# Fitting a helical minibinder to a sulfur transfer protein

The target, a sulfur transfer protein from Bacillota, poses a problem of mixed chemistry. Its strands expose greasy side chains next to acidic ones, and its chain ends in a run of glycines that offer little but backbone. A binder has to cover the nonpolar surface without stranding the polar groups nearby.

Target sequence: MKIFLNGKELAVEPGSTVACLLNRRGLRPDSIIVEYNYRLVKQDEWATIILQEGDNIEVLRFVGGG

Starting binder, 79 residues: GPEEFFENYSLEELKRIFRVIKNLIRAAEKGGEDKERNIRILKKLKKIYEEFEKEQEDEEKKKIIKEMIEVIEKFLKKQ

Here is the predicted structure of the unmutated complex.
Amino acid sequence: MKIFLNGKELAVEPGSTVACLLNRRGLRPDSIIVEYNYRLVKQDEWATIILQEGDNIEVLRFVGGG
Amino acid sequence: GPEEFFENYSLEELKRIFRVIKNLIRAAEKGGEDKERNIRILKKLKKIYEEFEKEQEDEEKKKIIKEMIEVIEKFLKKQ
Repeated sequence: MKIFLNGKELAVEPGSTVACLLNRRGLRPDSIIVEYNYRLVKQDEWATIILQEGDNIEVLRFVGGG
Repeated sequence: GPEEFFENYSLEELKRIFRVIKNLIRAAEKGGEDKERNIRILKKLKKIYEEFEKEQEDEEKKKIIKEMIEVIEKFLKKQ
């Protein structure tokens, strides 16, 4: 199934969560801000959000390169 | 391949980032347990985009980045 991550289409496995998506991309939870369908979502919500077809996810990193 | 988020910004990505920053400011304005964390994040974002603005040659991108910085500064002054 397909979602949008930072404006780009991405194929994900059905049943994947926001937490799964972020973990697979090597993103540290303490270095990012996440919007799920235009709502800020806290880290403790990420594992409970199951991705759906056409979902829009925005991830903003706030830690400099390294 | 694995790509770092926000290392290369298109104009459209900057517009999306700006929306996220506005939502983060709104969350910080509401207060609560995360207010201080959100303020620290906004300060870090300001520094990142100040450096990124220096590297930008595209005037449309520079304009958006300047506006993002301005909005963050205005909020931080109220705190």

All structures and outcomes here come from computational prediction, with nothing measured in the lab. Every change is made in the binder, and each mutant is built from and compared with the current lead, initially the starting design.

## The strand face and its acidic residues

The first mutant combines Phe5Glu, Phe6Ile and Val20Tyr, and it is expected to hurt badly. In the lead, helix 1 rests Phe5 on target Asn6 and Leu27, and Phe6 on target Arg61, while Val20 in helix 2 lies against target Glu35 and Leu60. The mutant cannot be placed reliably. Tyrosine may overfill the valine's space, but any of the changes could be responsible.

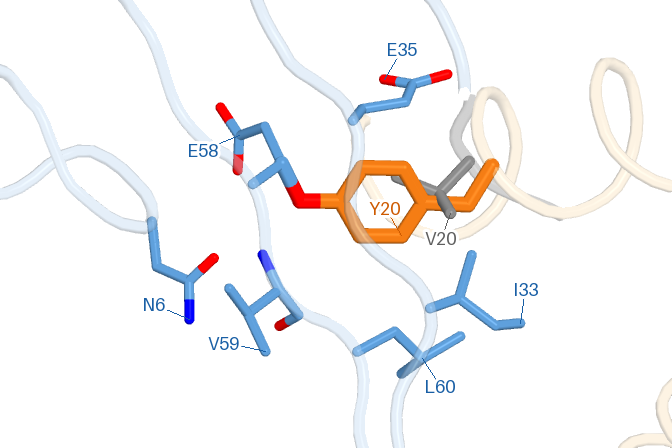
Val20Tyr near target Glu35 and Leu60, with the old side chain gray, the new one orange and target residues blue. Dashes in these pictures mark polar contacts in a single prediction; only those that persist from model to model count as bonds in the text.

Ile17Trp, Asp34Phe and Arg37Asn together are also expected to do heavy damage. Ile17 in helix 2 normally covers target Leu60. In helix 3, Asp34 forms a salt bridge with target Lys42, and Arg37 grazes the area around target Ile33. No dependable binding mode emerges, perhaps because of added bulk, the lost charge pair, or both.

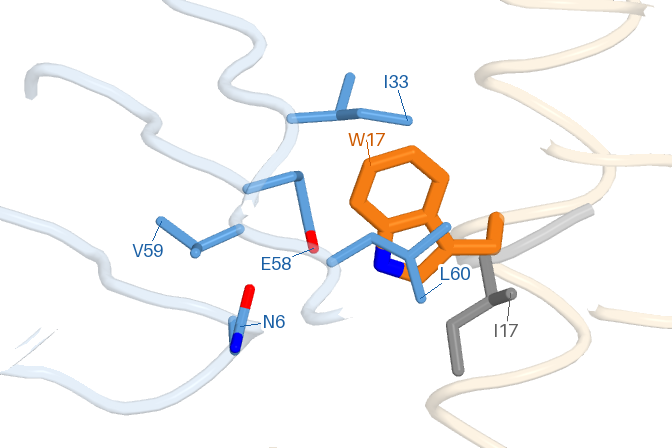
Ile17Trp near target Ile33, Glu58 and Leu60.

Arg16Tyr alone is expected to hurt severely. This helix 2 arginine lies against target Glu58 and forms a salt bridge with it. With tyrosine the modelled complex becomes uncertain, suggesting that a neutral ring cannot replace the positive charge.

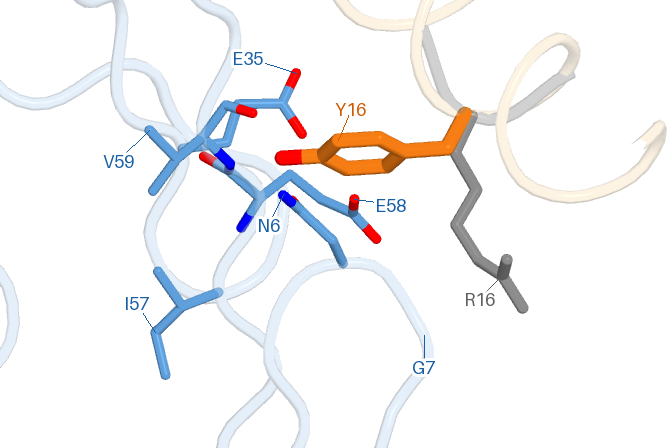
Arg16Tyr, overlaid on the lead's pose, near target Asn6 and Glu58.

A large setback is expected from Phe5Val, Ile17Leu and Arg19Leu. Val5 meets target Arg61 instead of Asn6 and Leu27, and Leu17 still covers target Leu60. Arg19 in helix 2 pairs with target Glu35 and Glu58 and leans on Tyr38, whereas leucine only brushes Glu35. The lost salt bridges are a plausible cause, though not an isolated one.

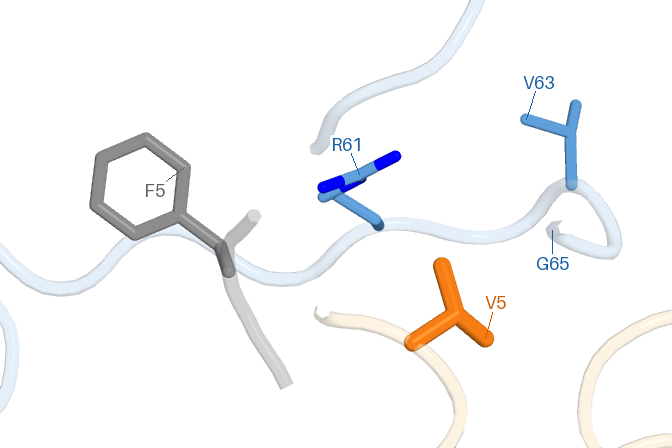
Phe5Val, with the lead overlaid on the mutant's pose, near target Arg61, Val63 and Gly65.

## The rim and the hydrophobic patch

Glu13Ala is expected to make little difference. The helix 2 glutamate only skims target Asn6 and Lys8, so alanine gives up little by losing touch with them.

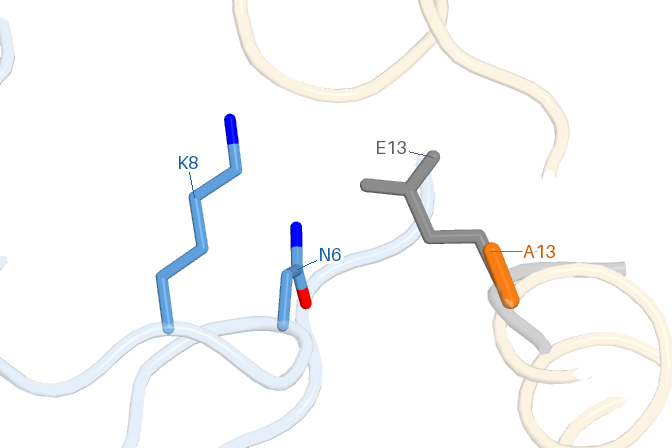
Glu13Ala near target Asn6 and Lys8.

Asn23Arg likewise looks neutral. Asn23 in helix 2 hydrogen-bonds to target Glu35 and touches Leu40. Arginine lies along both, forms a salt bridge with Glu35 and reaches target Tyr38, bonding to its backbone. The extra contacts bring no predicted gain, possibly because binder Arg19 already pairs with that acid.

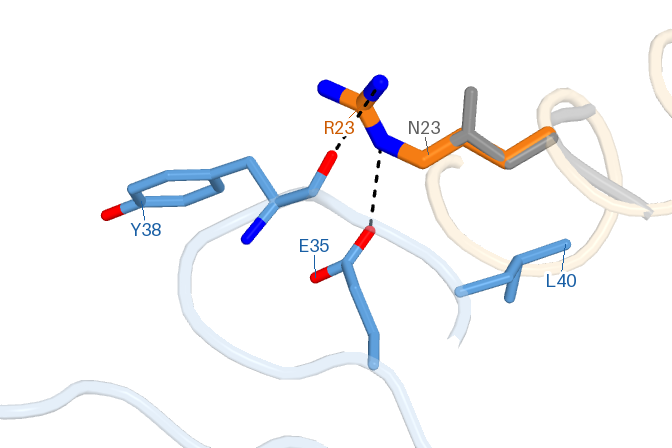
Asn23Arg near target Glu35, Tyr38 and Leu40.

With Phe6Leu, Ile41Val and Leu45Phe, the prediction stays about level. Leu6 lets go of target Arg61. In helix 3, Val41 keeps isoleucine's contacts with target Ile33 and Phe62, while Phe45 adds target Ile33 and Arg61 to leucine's Leu60 and Phe62. Binder Leu24 also reaches target Leu40. The patch seems to accept different hydrophobic shapes, although gains and losses could be cancelling.

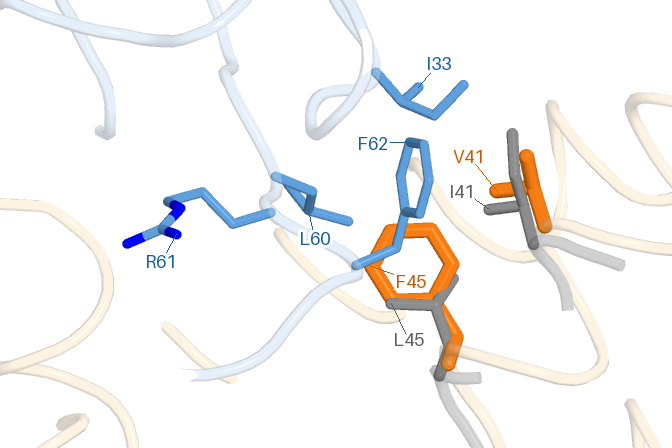
Leu45Phe and Ile41Val near target Ile33, Leu60, Arg61 and Phe62.

Arg16Glu is expected to hurt greatly. It puts an acid where arginine pairs with target Glu58, and no trustworthy placement remains. Repulsion may contribute, but the similar result with tyrosine points to the missing salt bridge as the shared problem.

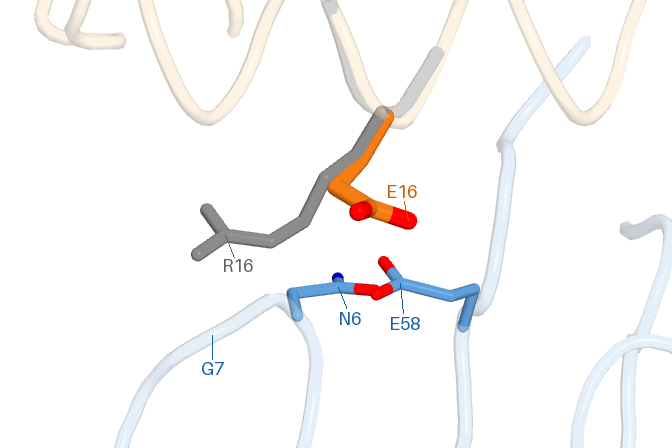
Arg16Glu, overlaid on the lead's pose, near target Asn6, Gly7 and Glu58.

For Glu13Val, the expected harm is large. Valine still grazes target Asn6 and loses only a faint touch on Lys8, so contacts do not explain it. Its branching close to the backbone may suit the helix less well than glutamate or alanine.

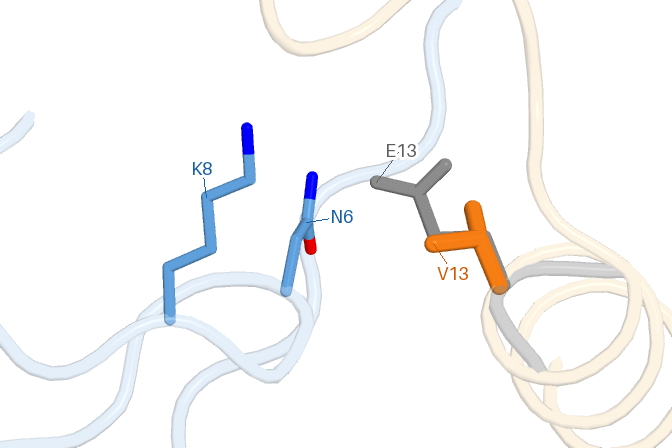
Glu13Val near target Asn6 and Lys8.

Glu13Gln should neither help nor hurt. Glutamine also skims target Asn6, while binder Asn23 gains a bond to the backbone of target Tyr38 and binder Leu24 meets target Leu40. As with alanine, the charge at position 13 appears dispensable.

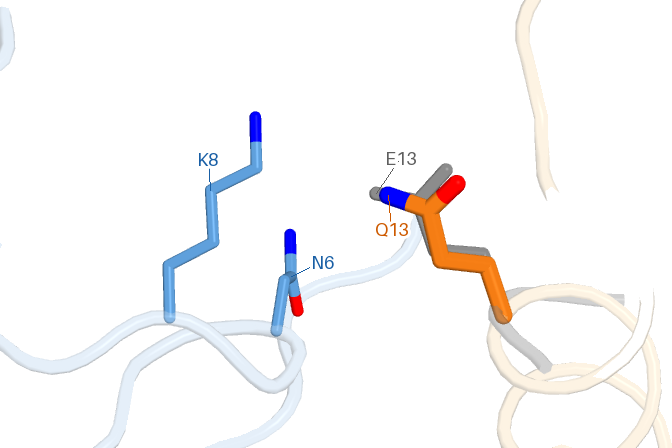
Glu13Gln near target Asn6 and Lys8.

Arg37Phe is expected to hurt substantially. The arginine lightly touches target Pro29, Ile32, Ile33 and Phe62, but the ring settles on target Leu40 and Lys42, and the binder shifts. Binder Leu24 trades target Ile33 for Leu40, and Leu45 picks up Ile33. Binder Arg19 and Asn23 lose their packing on target Tyr38 and Leu40, respectively. The new contacts apparently come at the expense of the overall fit.

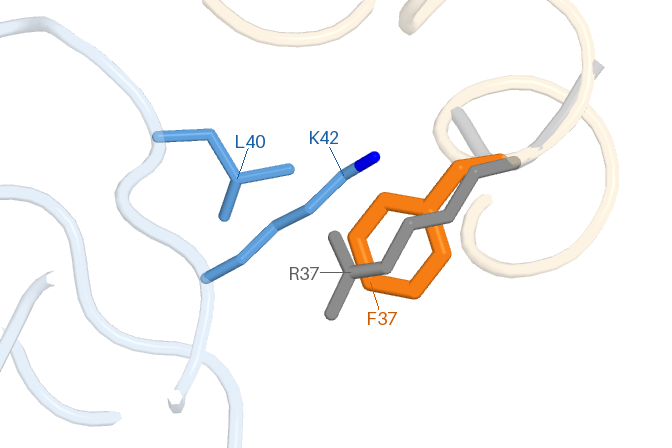
Arg37Phe, with the lead overlaid on the mutant's pose, near target Leu40 and Lys42.

Pro2Asn, Glu7Gln and Asn23Leu are together expected to help, and this mutant becomes the current lead. Positions 2, in helix 1, and 7, in the following loop, make no lasting target contact before or after. Leu23 gives up the hydrogen bond to target Glu35 and nestles against Glu35 and Leu40. Binder Leu24 gains target Leu40, while binder Ile48 leaves target Val63. Better nonpolar cover of Leu40 is a reasonable explanation, but leucine is not tested alone.

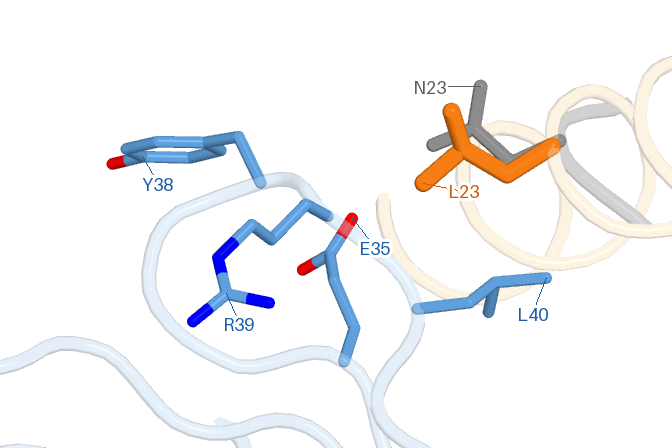
Asn23Leu near target Glu35, Tyr38 and Leu40.

## The target's C-terminal tail

Ile48Gln is expected to help further and is carried forward in the current lead. The helix 3 isoleucine rests on target Phe62, whereas glutamine hydrogen-bonds to the backbone of target Arg61 and Val63. Binder Lys44 now bonds to the backbone of target Gly64 and Gly65 as well. An amide can both donate and accept hydrogen bonds, which probably helps it hold this exposed stretch of chain.

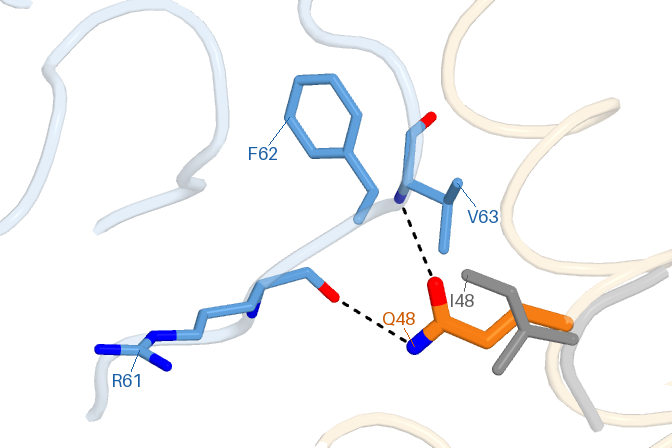
Ile48Gln near target Arg61, Phe62 and Val63.

Lys44Arg, one helical turn away, is expected to hurt. Lysine's bonds to target Gly64 and Gly65 disappear, and arginine merely brushes target Phe62 and Val63. Since the charge is unchanged, lysine's reach and compact tip seem to be what suit the tail.

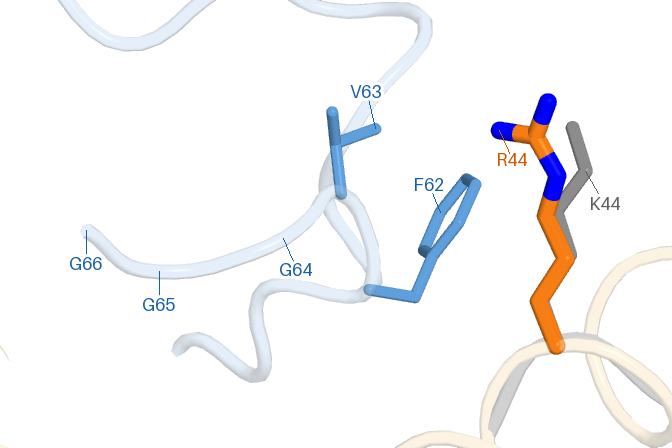
Lys44Arg near target Phe62, Val63, Gly64 and Gly65.

## In and around the hydrophobic patch

The combination of Glu13Met, Asp34Ala and Ile41Val is expected to hurt a great deal. Met13 presses on target Asn6, which glutamate only grazes, and binder Arg16 loses a bond to that residue's backbone. Ala34 cannot pair with target Lys42, and binder Leu24 leaves target Leu40. Val41 retains target Ile33 and Phe62 and was tolerated in an earlier combination, so suspicion falls mainly on the other two changes.

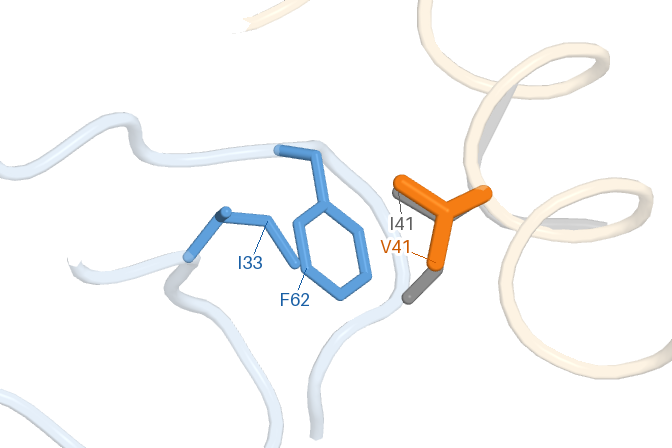
Ile41Val near target Ile33 and Phe62.

No real effect is expected from Phe6Glu. In the current lead this helix 1 position has no persistent target contact, and glutamate adds none.

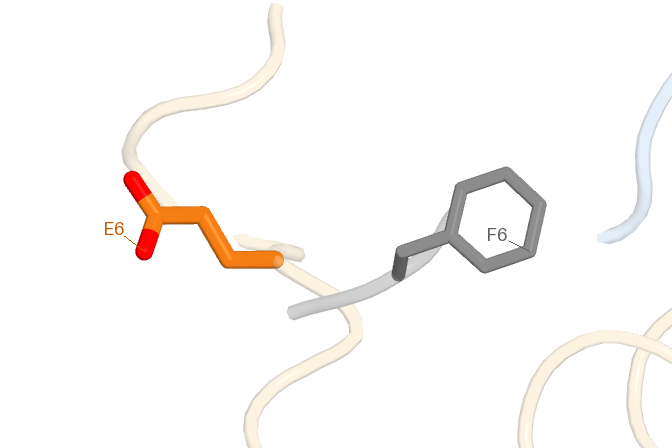
Phe6Glu, with the lead overlaid on the mutant's pose and no target residue close enough to draw.

Phe5Arg, Leu24Phe and Lys77Ala leave the prediction much as it is. Position 5 and position 77, in helix 4, stay clear of the target with either side chain. Phe24 in helix 2 covers target Ile33 and Leu40 as leucine does. Binder Ile21 gains target Leu60 while binder Ile41 loses target Ile33, so the larger ring may simply redistribute the packing.

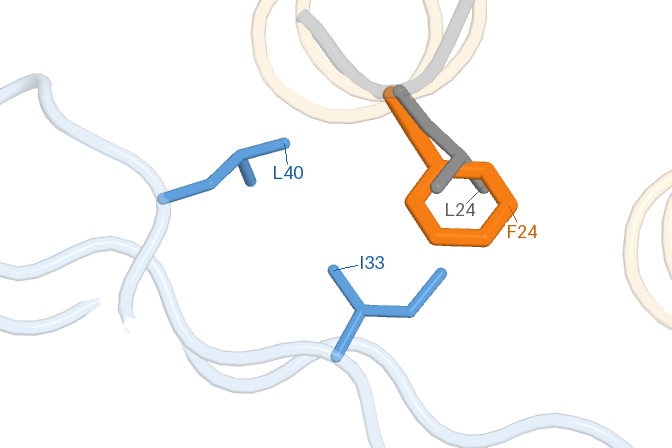
Leu24Phe near target Ile33 and Leu40.

Ala27Glu is also expected to be neutral. The helix 2 alanine scarcely reaches target Leu40, and glutamate lies against it. A charged side chain probably gains little from touching a leucine.

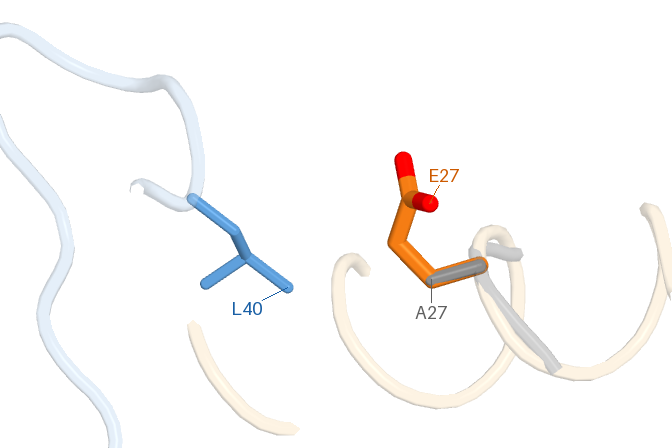
Ala27Glu near target Leu40.

Leu45His is expected to hurt sharply. Leucine spans target Leu60 and Phe62, but histidine keeps only Leu60. Binder Ile21 picks up target Leu60, yet binder Ile41 loses target Phe62 and Lys44 releases the tail glycines. Phenylalanine was tolerated here in combination, so polarity is a likelier problem than ring size.

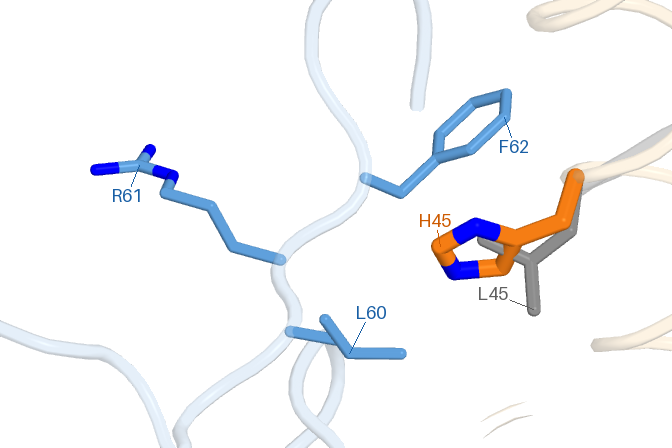
Leu45His near target Leu60, Arg61 and Phe62.

## What this target wants

The best design carries Pro2Asn, Glu7Gln, Asn23Leu and Ile48Gln. It is predicted to improve on the start, and its interface is modelled with confidence.

Final binder: GNEEFFQNYSLEELKRIFRVIKLLIRAAEKGGEDKERNIRILKKLKKQYEEFEKEQEDEEKKKIIKEMIEVIEKFLKKQ

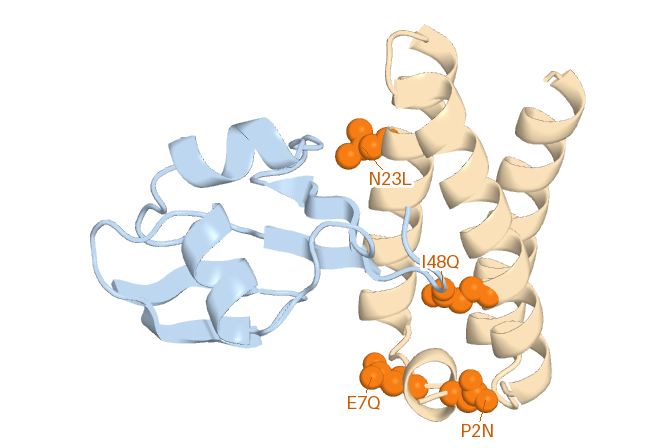
The final complex, with the target pale blue, the binder pale orange and side chains that differ from the start as orange spheres.

The predictions favor a hydrophobic centre, with binder Ile17, Val20, Leu23, Leu24, Ile41 and Leu45 covering target Ile33, Leu40, Leu60 and Phe62. Around it they favor matched charges. Binder Arg16 with target Glu58 has the most direct support, while binder Arg19 with target Glu35 and binder Asp34 with target Lys42 are tested only in combinations.

Along the target's tail, the models favor side chains that hydrogen-bond to backbone. Binder Gln48 holds Arg61 and Val63, binder Lys44 holds Gly64 and Gly65, and binder Arg40, which is never varied, reaches Gly66.

Binder positions 5, 6 and 27 appear permissive in this design. The predictions argue against losing the positive charge at 16, and against valine at 13, phenylalanine at 37, arginine at 44 and histidine at 45. Bulky rings at 17 and 20 also look risky, though each is seen only alongside other changes.